# Fitting an antibody to a tyrosine-rich SH3b surface

This site poses a mixed chemical problem. Aromatic rings need covering with nonpolar surface, while hydroxyl groups, a lysine and exposed loop backbone need polar partners to replace displaced water. The target is an SH3b domain-containing protein from Sorangium cellulosum, and the binder is an antibody Fv with a heavy chain (HC) and a light chain (LC). All structures and binding effects here are computed, not measured.

Target sequence: MTNGAINAACADSLTLRSSPGGATIGTMYTGPYNGISKFYVASTDKNGWSYGYSYSLGSWGYAMAYYLTTSYGESGTPGQIGYNYACYRSDGTGRGGGIG

Starting binder: VH: DVQLQESGPSLVKPSQTLSLTCSVTGDSIRANVWSWIRKFPGNRLEYMGYVDFFGDTYYNPSLKSRISITRDTSKNQYYLDLNSVTTEDTATYYCANVALSYWGQGTLVTVSA VL: DIVLTQSPATLSVTPGNSVSLSCRASQSVYVLLHWYQQKSHESPRLLIKYASTRASGIPSRFSGSGSGTDFTLSINSVETEDFGMYFCQQNSNETRTFGGGTKLEIK

Modelled complex:
């Protein structure tokens, strides 16, 4: 997670919430058919909740900072053969995939 | 109370650049990601692209070589430029937020000799 | 591109009757499928977001269902103000796409 930057939602699904741990606004999805979901991080609290903007949902809200990363990349077009993506969290765990 | 309004010429000649302005009131454009959409005769809608907080853009691949979306935060406006138009670009053009929950009224642009 | 196929193209209904409109995606869009109404000379109006959640101010006679590739908009007891175009729209990827629309008209 990096404040002031566009991050990837590095999870198959990541919930956007109206407050830290609060009510669901919507869900961001990352996978080989839709690609990486973008989230701009404005700030992050001491409990690991990032305030920011989901590009897919078009909404400000809170997401768990653990799943947000600037260590990500894509090649090809989501949903098409040859697409690949990867993202890595701060602990070195990650998500990745493609369409072969 | 966010309101969006498109403005610009209603008639553009082939090979010219179609230029439109979206004026936003009731909120700062700095706080959102802003889109252009067009509706062709026959009711087909096409998402054209967006401009974000950094002035970075996404463009529909079908338009990538011809489209430019820019913004001016001091005027609370963002803009569409579509180069080298043909009659196939005749459409009603809409501005909207990236969630497509706030839409302008739309402006018809006719491309004709 | 993700193609959204709406059916039927035109739906004629007598006010008071109920209808269902279909939207089928060429690949999964999860629940990131939204429904819009557009009346003559108006801009699109968001009706249903995330497949099943009514937008603010939308009457309860409108409902949505589905996930993945098959989605339905239902209008229970159609009113005269409901006639017009209905579009589905997906945002599971950066290239947002729209369905071809269903025209709801008076029988």
């Amino acid at each position: 997670m990096t404040n002031g930057a566009i991050n990837a939602a590095c999870a198959d699904s990541l919930t956007l919430r109206s407050s830290p741990g609060g009510a669901t606004i919507g869900t961001m999805y990352t996978g080989p058919y839709n690609g990486i979901s973008k989230f701009y991080v404005a700030s992050t609290d001491k409990n690991g909740w990032s305030y920011g903007y989901s590009y897919s949902l078009g909404s400000w809200g809170y997401a768990m900072a653990y799943y947000l990363t600037t260590s990500y990349g894509e090649s090809g077009t989501p949903g098409q053969i040859g697409y690949n993506y990867a993202c890595y969290r701060s602990d070195g765990t990650g998500r990745g995939g493609g369409i072969g | 109370d966010v309101q969006l309004q498109e403005s610009g010429p209603s008639l553009v000649k082939p090979s010219q650049t179609l230029s439109l302005t979206c004026s936003v009131t009731g909120d700062s454009i700095r706080a959102n990601v802003w889109s252009w959409i067009r509706k062709f005769p026959g009711n087909r809608l096409e998402y054209m692209g967006y401009v974000d907080f950094f002035g970075d853009t996404y463009y529909n691949p079908s338009l990538k070589s011809r489209i430019s979306i820019t913004r001016d935060t001091s005027k609370n406006q963002y803009y569409l430029d579509l180069n080298s138009v043909t009659t196939e670009d005749t459409a009603t053009y809409y501005c909207a937020n990236v969630a497509l929950s706030y839409w302008g009224q739309g402006t018809l642009v006719t491309v004709s000799a | 591109d993700i193609v959204l196929t709406q059916s039927p193209a035109t739906l004629s209904v007598t006010p008071g009757n109920s209808v269902s409109l279909s939207c089928r995606a060429s690949q999964s869009v999860y629940v990131l499928l939204h429904w819009y109404q557009q009346k003559s000379h108006e801009s699109p109006r968001l009706l249903i977001k995330y497949a099943s959640t009514r937008a603010s101010g939308i009457p309860s006679r409108f409902s949505g269902s589905g996930s993945g590739t098959d989605f339905t908009l239902s209008i229970n007891s159609v009113e005269t103000e409901d006639f017009g175009m209905y579009f589905c729209q997906q945002n599971s990827n950066e290239t947002r796409t729209f369905g071809g629309g269903t025209k709801l008209e008076i029988k």

Numbering runs sequentially along each chain. Binder residues carry HC or LC, and all others belong to the target. Each round is compared with the parent sequence, the best design up to that point.

## Round 1

In the presence of HC p.Val33Ala + LC p.Tyr50Phe, predicted binding appears greatly diminished. In the parent, HC Val33 (CDR-H1) lies against target Tyr53 and Tyr55, and LC Tyr50 (CDR-L2) covers Leu57. One substitution removes nonpolar bulk and the other a hydroxyl. The variant has no reliable placement, and neither change can be blamed separately.

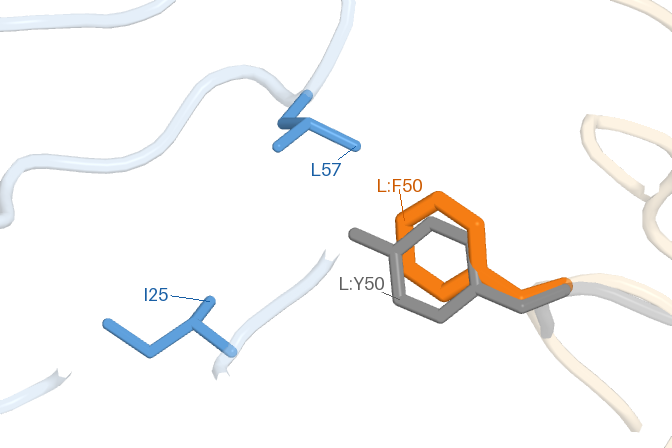
LC p.Tyr50Phe is overlaid on the parent pose near target Ile25 and Leu57, with the old side chain gray, the new one orange and target residues blue. Throughout, dashed lines are the polar contacts of just the one model drawn; some don't hold up in repeat predictions, and the text doesn't count them.

## Round 2

Think of LC p.Tyr30Gly as a large predicted downgrade to binding. This CDR-L1 tyrosine rests against target Tyr29 and Asn34 and hydrogen-bonds to the latter. Glycine keeps no consistent contact, probably because it lacks a side chain to span the gap.

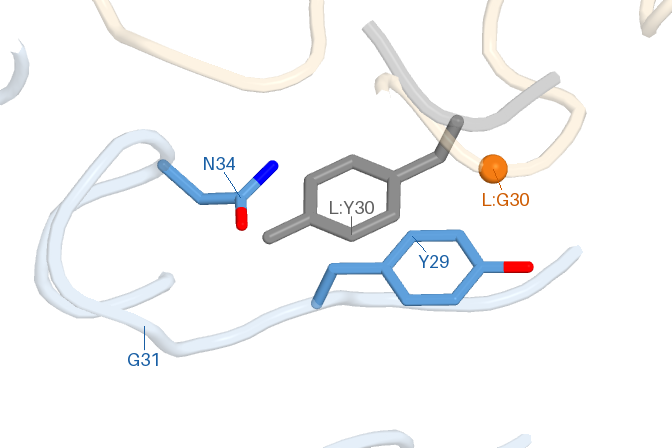
LC p.Tyr30Gly is shown with target Tyr29, Gly31 and Asn34.

## Round 3

With HC p.Phe54Asn + LC p.Tyr30Gly, the binder is predicted to bind much less readily. HC Phe54 (CDR-H2) covers target Ile6 and Tyr40, whereas polar asparagine finds no lasting partner. LC Gly30 only grazes Tyr33. The pose shifts, and LC Arg96 loses its hydrogen bond to the Tyr55 backbone. Since the glycine is already costly alone, the asparagine's share is unclear.

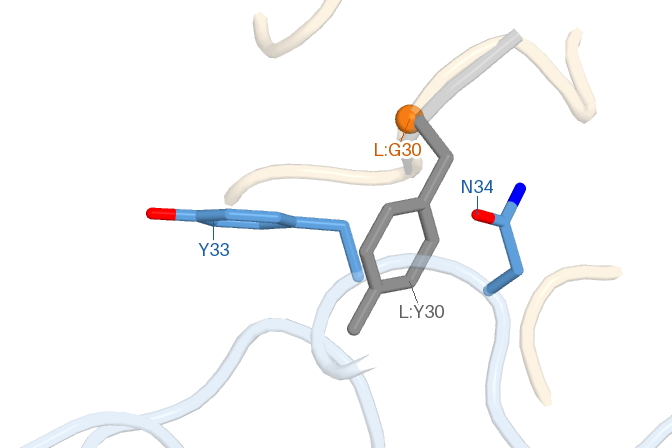
LC p.Tyr30Gly is shown near target Tyr33 and Asn34, with the parent overlaid on the new pose.

## Round 4

If HC p.Phe54Tyr is tested, it is predicted to come out far behind the parent sequence. The contacts with target Ile6 and Tyr40 give way to an uncertain pose. Only a hydroxyl is added, so this spot may lack room or a partner for a polar tip.

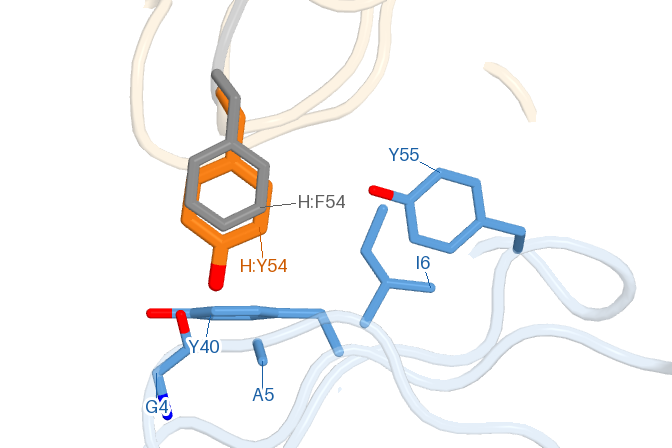
HC p.Phe54Tyr is overlaid on the parent pose near target Ile6, Tyr40 and Tyr55.

## Round 5

In the presence of LC p.Ser92Pro, predicted binding appears essentially unaffected. This CDR-L3 serine just brushes target Asn34. Proline sits more firmly against it, and LC Asn93 gains hydrogen bonds to the backbone of Tyr29, Asn34 and Gly35. The contacts do not explain why no benefit follows, and the parent stays.

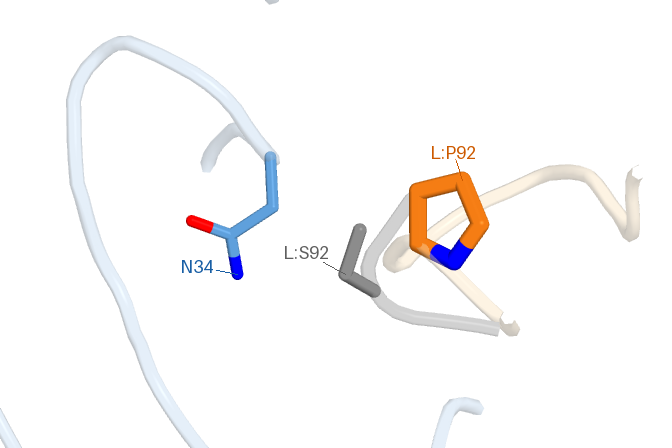
LC p.Ser92Pro is shown beside target Asn34.

## Round 6

Think of LC p.Asn91Ser as a predicted upgrade to binding. Both side chains at this CDR-L3 position hydrogen-bond to the target Ser56 backbone. With serine, LC Tyr50 also bonds to the Leu57 backbone, and the LC Ser92 backbone bonds to Asn34. The shorter residue plausibly lets its neighbours settle closer. This variant becomes the parent sequence.

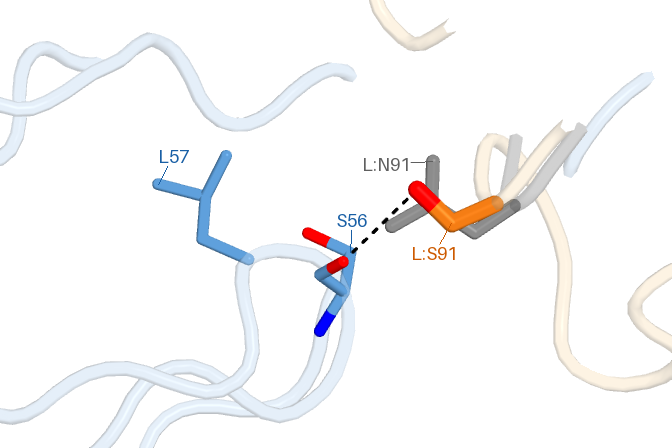
LC p.Asn91Ser is shown with target Ser56 and Leu57.

## Round 7

Carrying HC p.Phe53Ile, the binder is expected to bind much less readily. This CDR-H2 ring nestles among target Tyr40, Tyr53, Tyr55 and Trp60. Isoleucine keeps only Tyr40 and Trp60, while in CDR-H3, HC Val98 leaves Tyr53 and HC Ala99 leaves Gly58. In this parent, a branched side chain seems to fill the aromatic cluster less well.

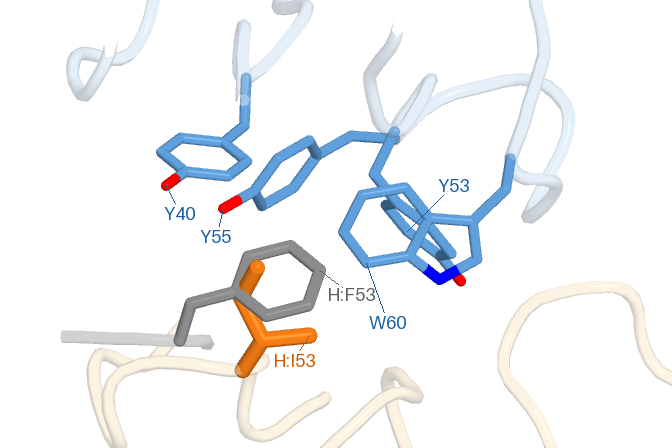
HC p.Phe53Ile is shown among target Tyr40, Tyr53, Tyr55 and Trp60.

## Round 8

If HC p.Asp52Ile is tested, the prediction puts it far behind the parent sequence. This CDR-H2 aspartate both touches and hydrogen-bonds to target Tyr55. Isoleucine cannot accept that bond, which may be why the variant's pose is unreliable.

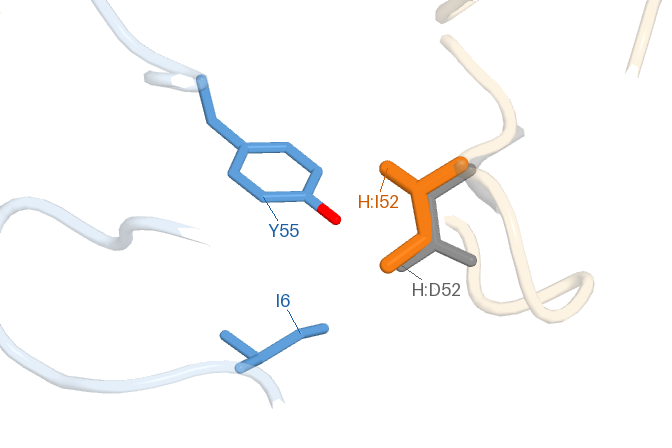
HC p.Asp52Ile is shown near target Ile6 and Tyr55.

## Round 9

In the presence of LC p.Arg96Tyr, predicted binding appears diminished. The CDR-L3 arginine donates a hydrogen bond to the backbone of target Tyr55, a residue the new tyrosine hardly reaches. A long, flexible donor probably suits that carbonyl better than a rigid ring.

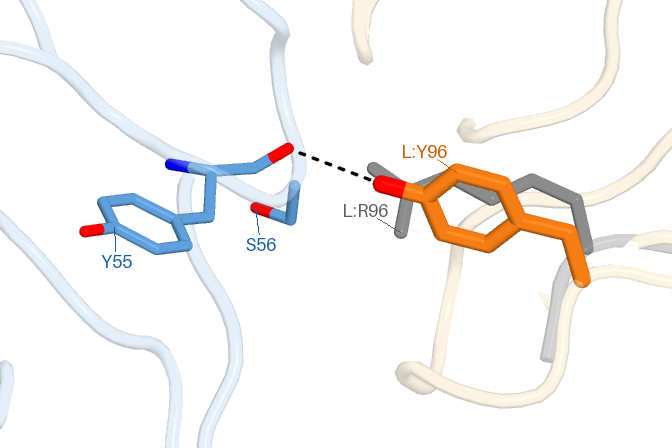
LC p.Arg96Tyr is shown with target Tyr55 and Ser56.

## Round 10

Think of HC p.Asp52Glu as a large downgrade to predicted binding. Glutamate keeps the charge but loses the hold on target Tyr55, and the LC Ser92 bond to Asn34 also goes. Together with round 8, this suggests that the position needs both an acceptor and aspartate's short reach.

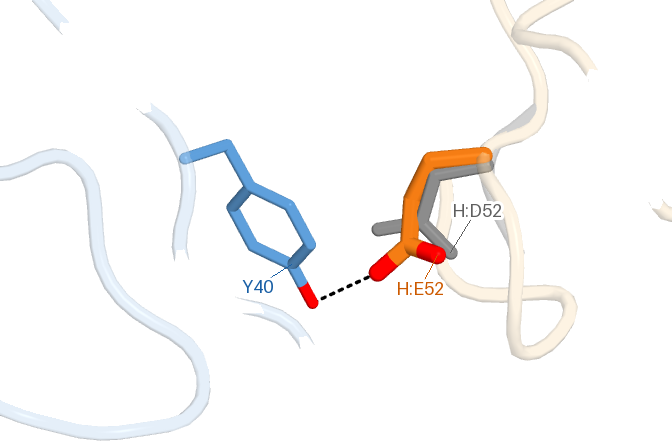
HC p.Asp52Glu is shown near target Tyr40, with the parent overlaid on the new pose.

## Round 11

With LC p.Asn93Gln, the binder is predicted to bind more readily. In CDR-L3, asparagine simply leans on target Asn34. Glutamine keeps that contact and hydrogen-bonds to the backbone of Tyr33 and Pro78. The extra methylene appears to bring these loops within reach, outweighing the loss of the LC Ser92 bond to Asn34. The substitution joins the parent sequence.

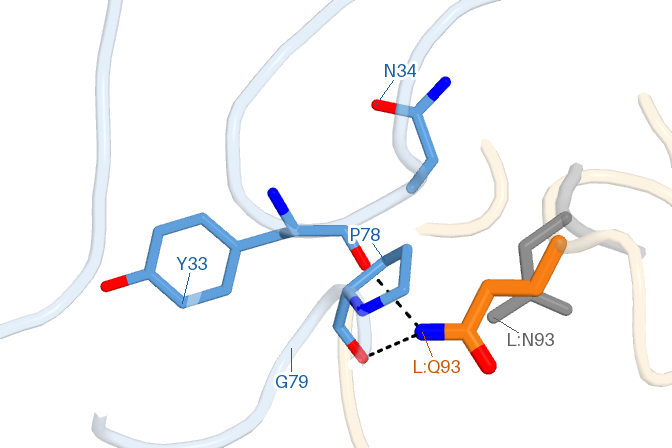
LC p.Asn93Gln is shown with target Tyr33, Asn34, Pro78 and Gly79.

## Round 12

If HC p.Phe54Ile + HC p.Val98Gly is tested, it is expected to come out ahead of the parent sequence. HC Ile54 keeps target Ile6 but releases Tyr40, and HC Gly98 retains little of valine's contact with Tyr53. The HC Ala99 backbone now hydrogen-bonds to Tyr53, LC Leu32 meets Leu57, and LC Ser91 presses against Ser56. Meanwhile, HC Asn32 loses its bond to Tyr53 and LC Tyr30 lets go of Asn34.

Less bulk may permit closer seating, although neither substitution can take the credit alone. Both are carried forward.

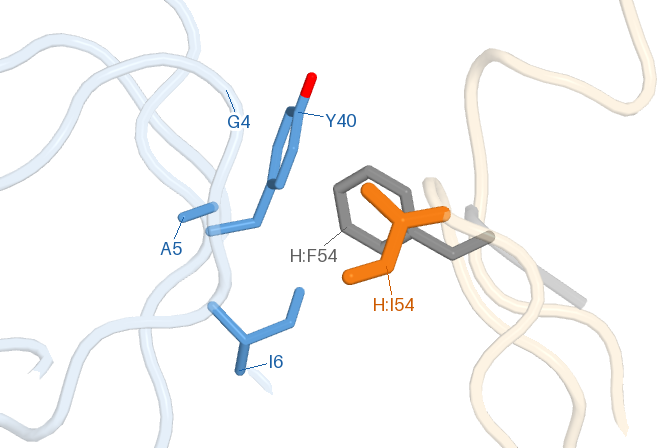
HC p.Phe54Ile is shown with target Gly4, Ala5, Ile6 and Tyr40.

## Round 13

In the presence of HC p.Tyr50Phe + LC p.Glu94Asp, modelled binding appears about the same. In CDR-H2, phenylalanine covers target Tyr55 as tyrosine does. In CDR-L3, aspartate keeps the salt bridge to Lys38, though not glutamate's additional packing. Preserving the ring and the charge seems sufficient, and the parent is retained.

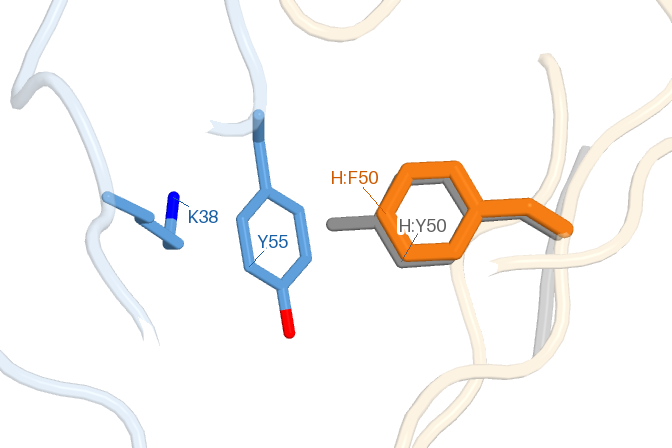
HC p.Tyr50Phe is shown with target Lys38 and Tyr55.

## Round 14

Think of LC p.Tyr30Leu + LC p.Ser92Gly as a large predicted downgrade. Leucine still meets target Tyr29, and glycine, like serine, only skims Asn34. The losses lie elsewhere: the HC Ala99 bond to Tyr53 disappears, as does the packing of LC Leu32 against Leu57 and LC Ser91 against Ser56. A missing ring or a looser CDR-L3 could be responsible.

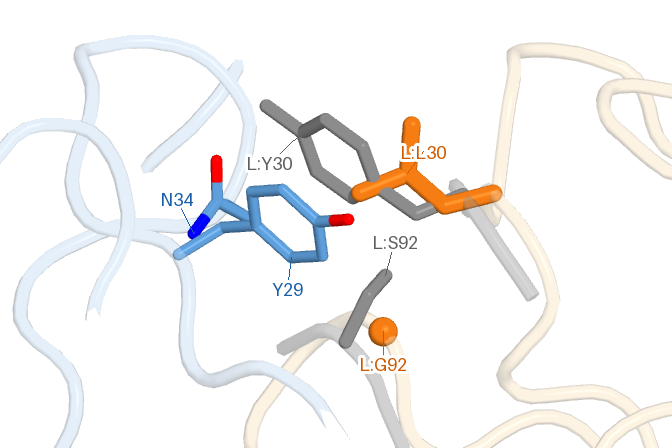
LC p.Tyr30Leu + LC p.Ser92Gly is shown with target Tyr29 and Asn34.

## Round 15

Carrying HC p.Phe53Ile + LC p.Gln27His, the binder is predicted to bind about as before. HC Ile53 loses target Tyr55 but keeps Tyr40, Trp60 and, this time, Tyr53. In CDR-L1, histidine rests against Tyr33 in place of glutamine's hydrogen bond to its backbone. HC Ile54 reaches Tyr40 and LC Tyr30 regains Asn34, while HC Ala99 loses its bond to Tyr53.

The contrast with round 7 could reflect the changed parent or the histidine. Neither substitution is kept.

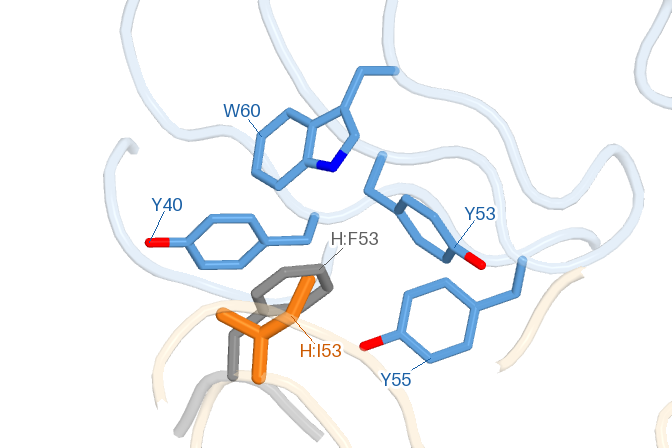
HC p.Phe53Ile is shown among target Tyr40, Tyr53, Tyr55 and Trp60.

## What this target wants

The best design comes from round 12 and carries HC p.Phe54Ile + HC p.Val98Gly + LC p.Asn91Ser + LC p.Asn93Gln. Its interface is modelled with confidence, and it is predicted to bind far better than the starting binder.

Final binder: VH: DVQLQESGPSLVKPSQTLSLTCSVTGDSIRANVWSWIRKFPGNRLEYMGYVDFIGDTYYNPSLKSRISITRDTSKNQYYLDLNSVTTEDTATYYCANGALSYWGQGTLVTVSA VL: DIVLTQSPATLSVTPGNSVSLSCRASQSVYVLLHWYQQKSHESPRLLIKYASTRASGIPSRFSGSGSGTDFTLSINSVETEDFGMYFCQQSSQETRTFGGGTKLEIK

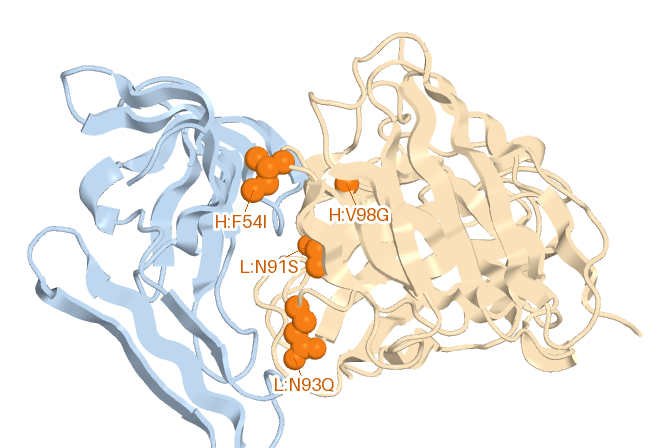
The final complex shows the target in pale blue, the binder in pale orange and the side chains that differ from the start as orange spheres.

Around the target's aromatic cluster, the predictions favor nonpolar cover from HC Val33, a ring at HC 50 and HC Phe53, whose replacement by isoleucine is tolerated in only one setting. HC Asp52 supplies a short acceptor for Tyr55. Nonpolar HC Ile54 against Ile6 is favored together with glycine at HC 98.

Along the target's loops, the predictions favor side chains that bond to backbone: LC Ser91 to Ser56, LC Gln93 to Tyr33 and Pro78, LC Arg96 to Tyr55, and LC Tyr50 to Leu57. They also favor keeping LC Tyr30 against Tyr29 and an acidic residue at LC 94 facing Lys38.

They argue against lengthening HC Asp52 or making it nonpolar, adding a hydroxyl to a ring at HC 54, stripping the side chain from LC 30, and replacing LC Arg96 with tyrosine.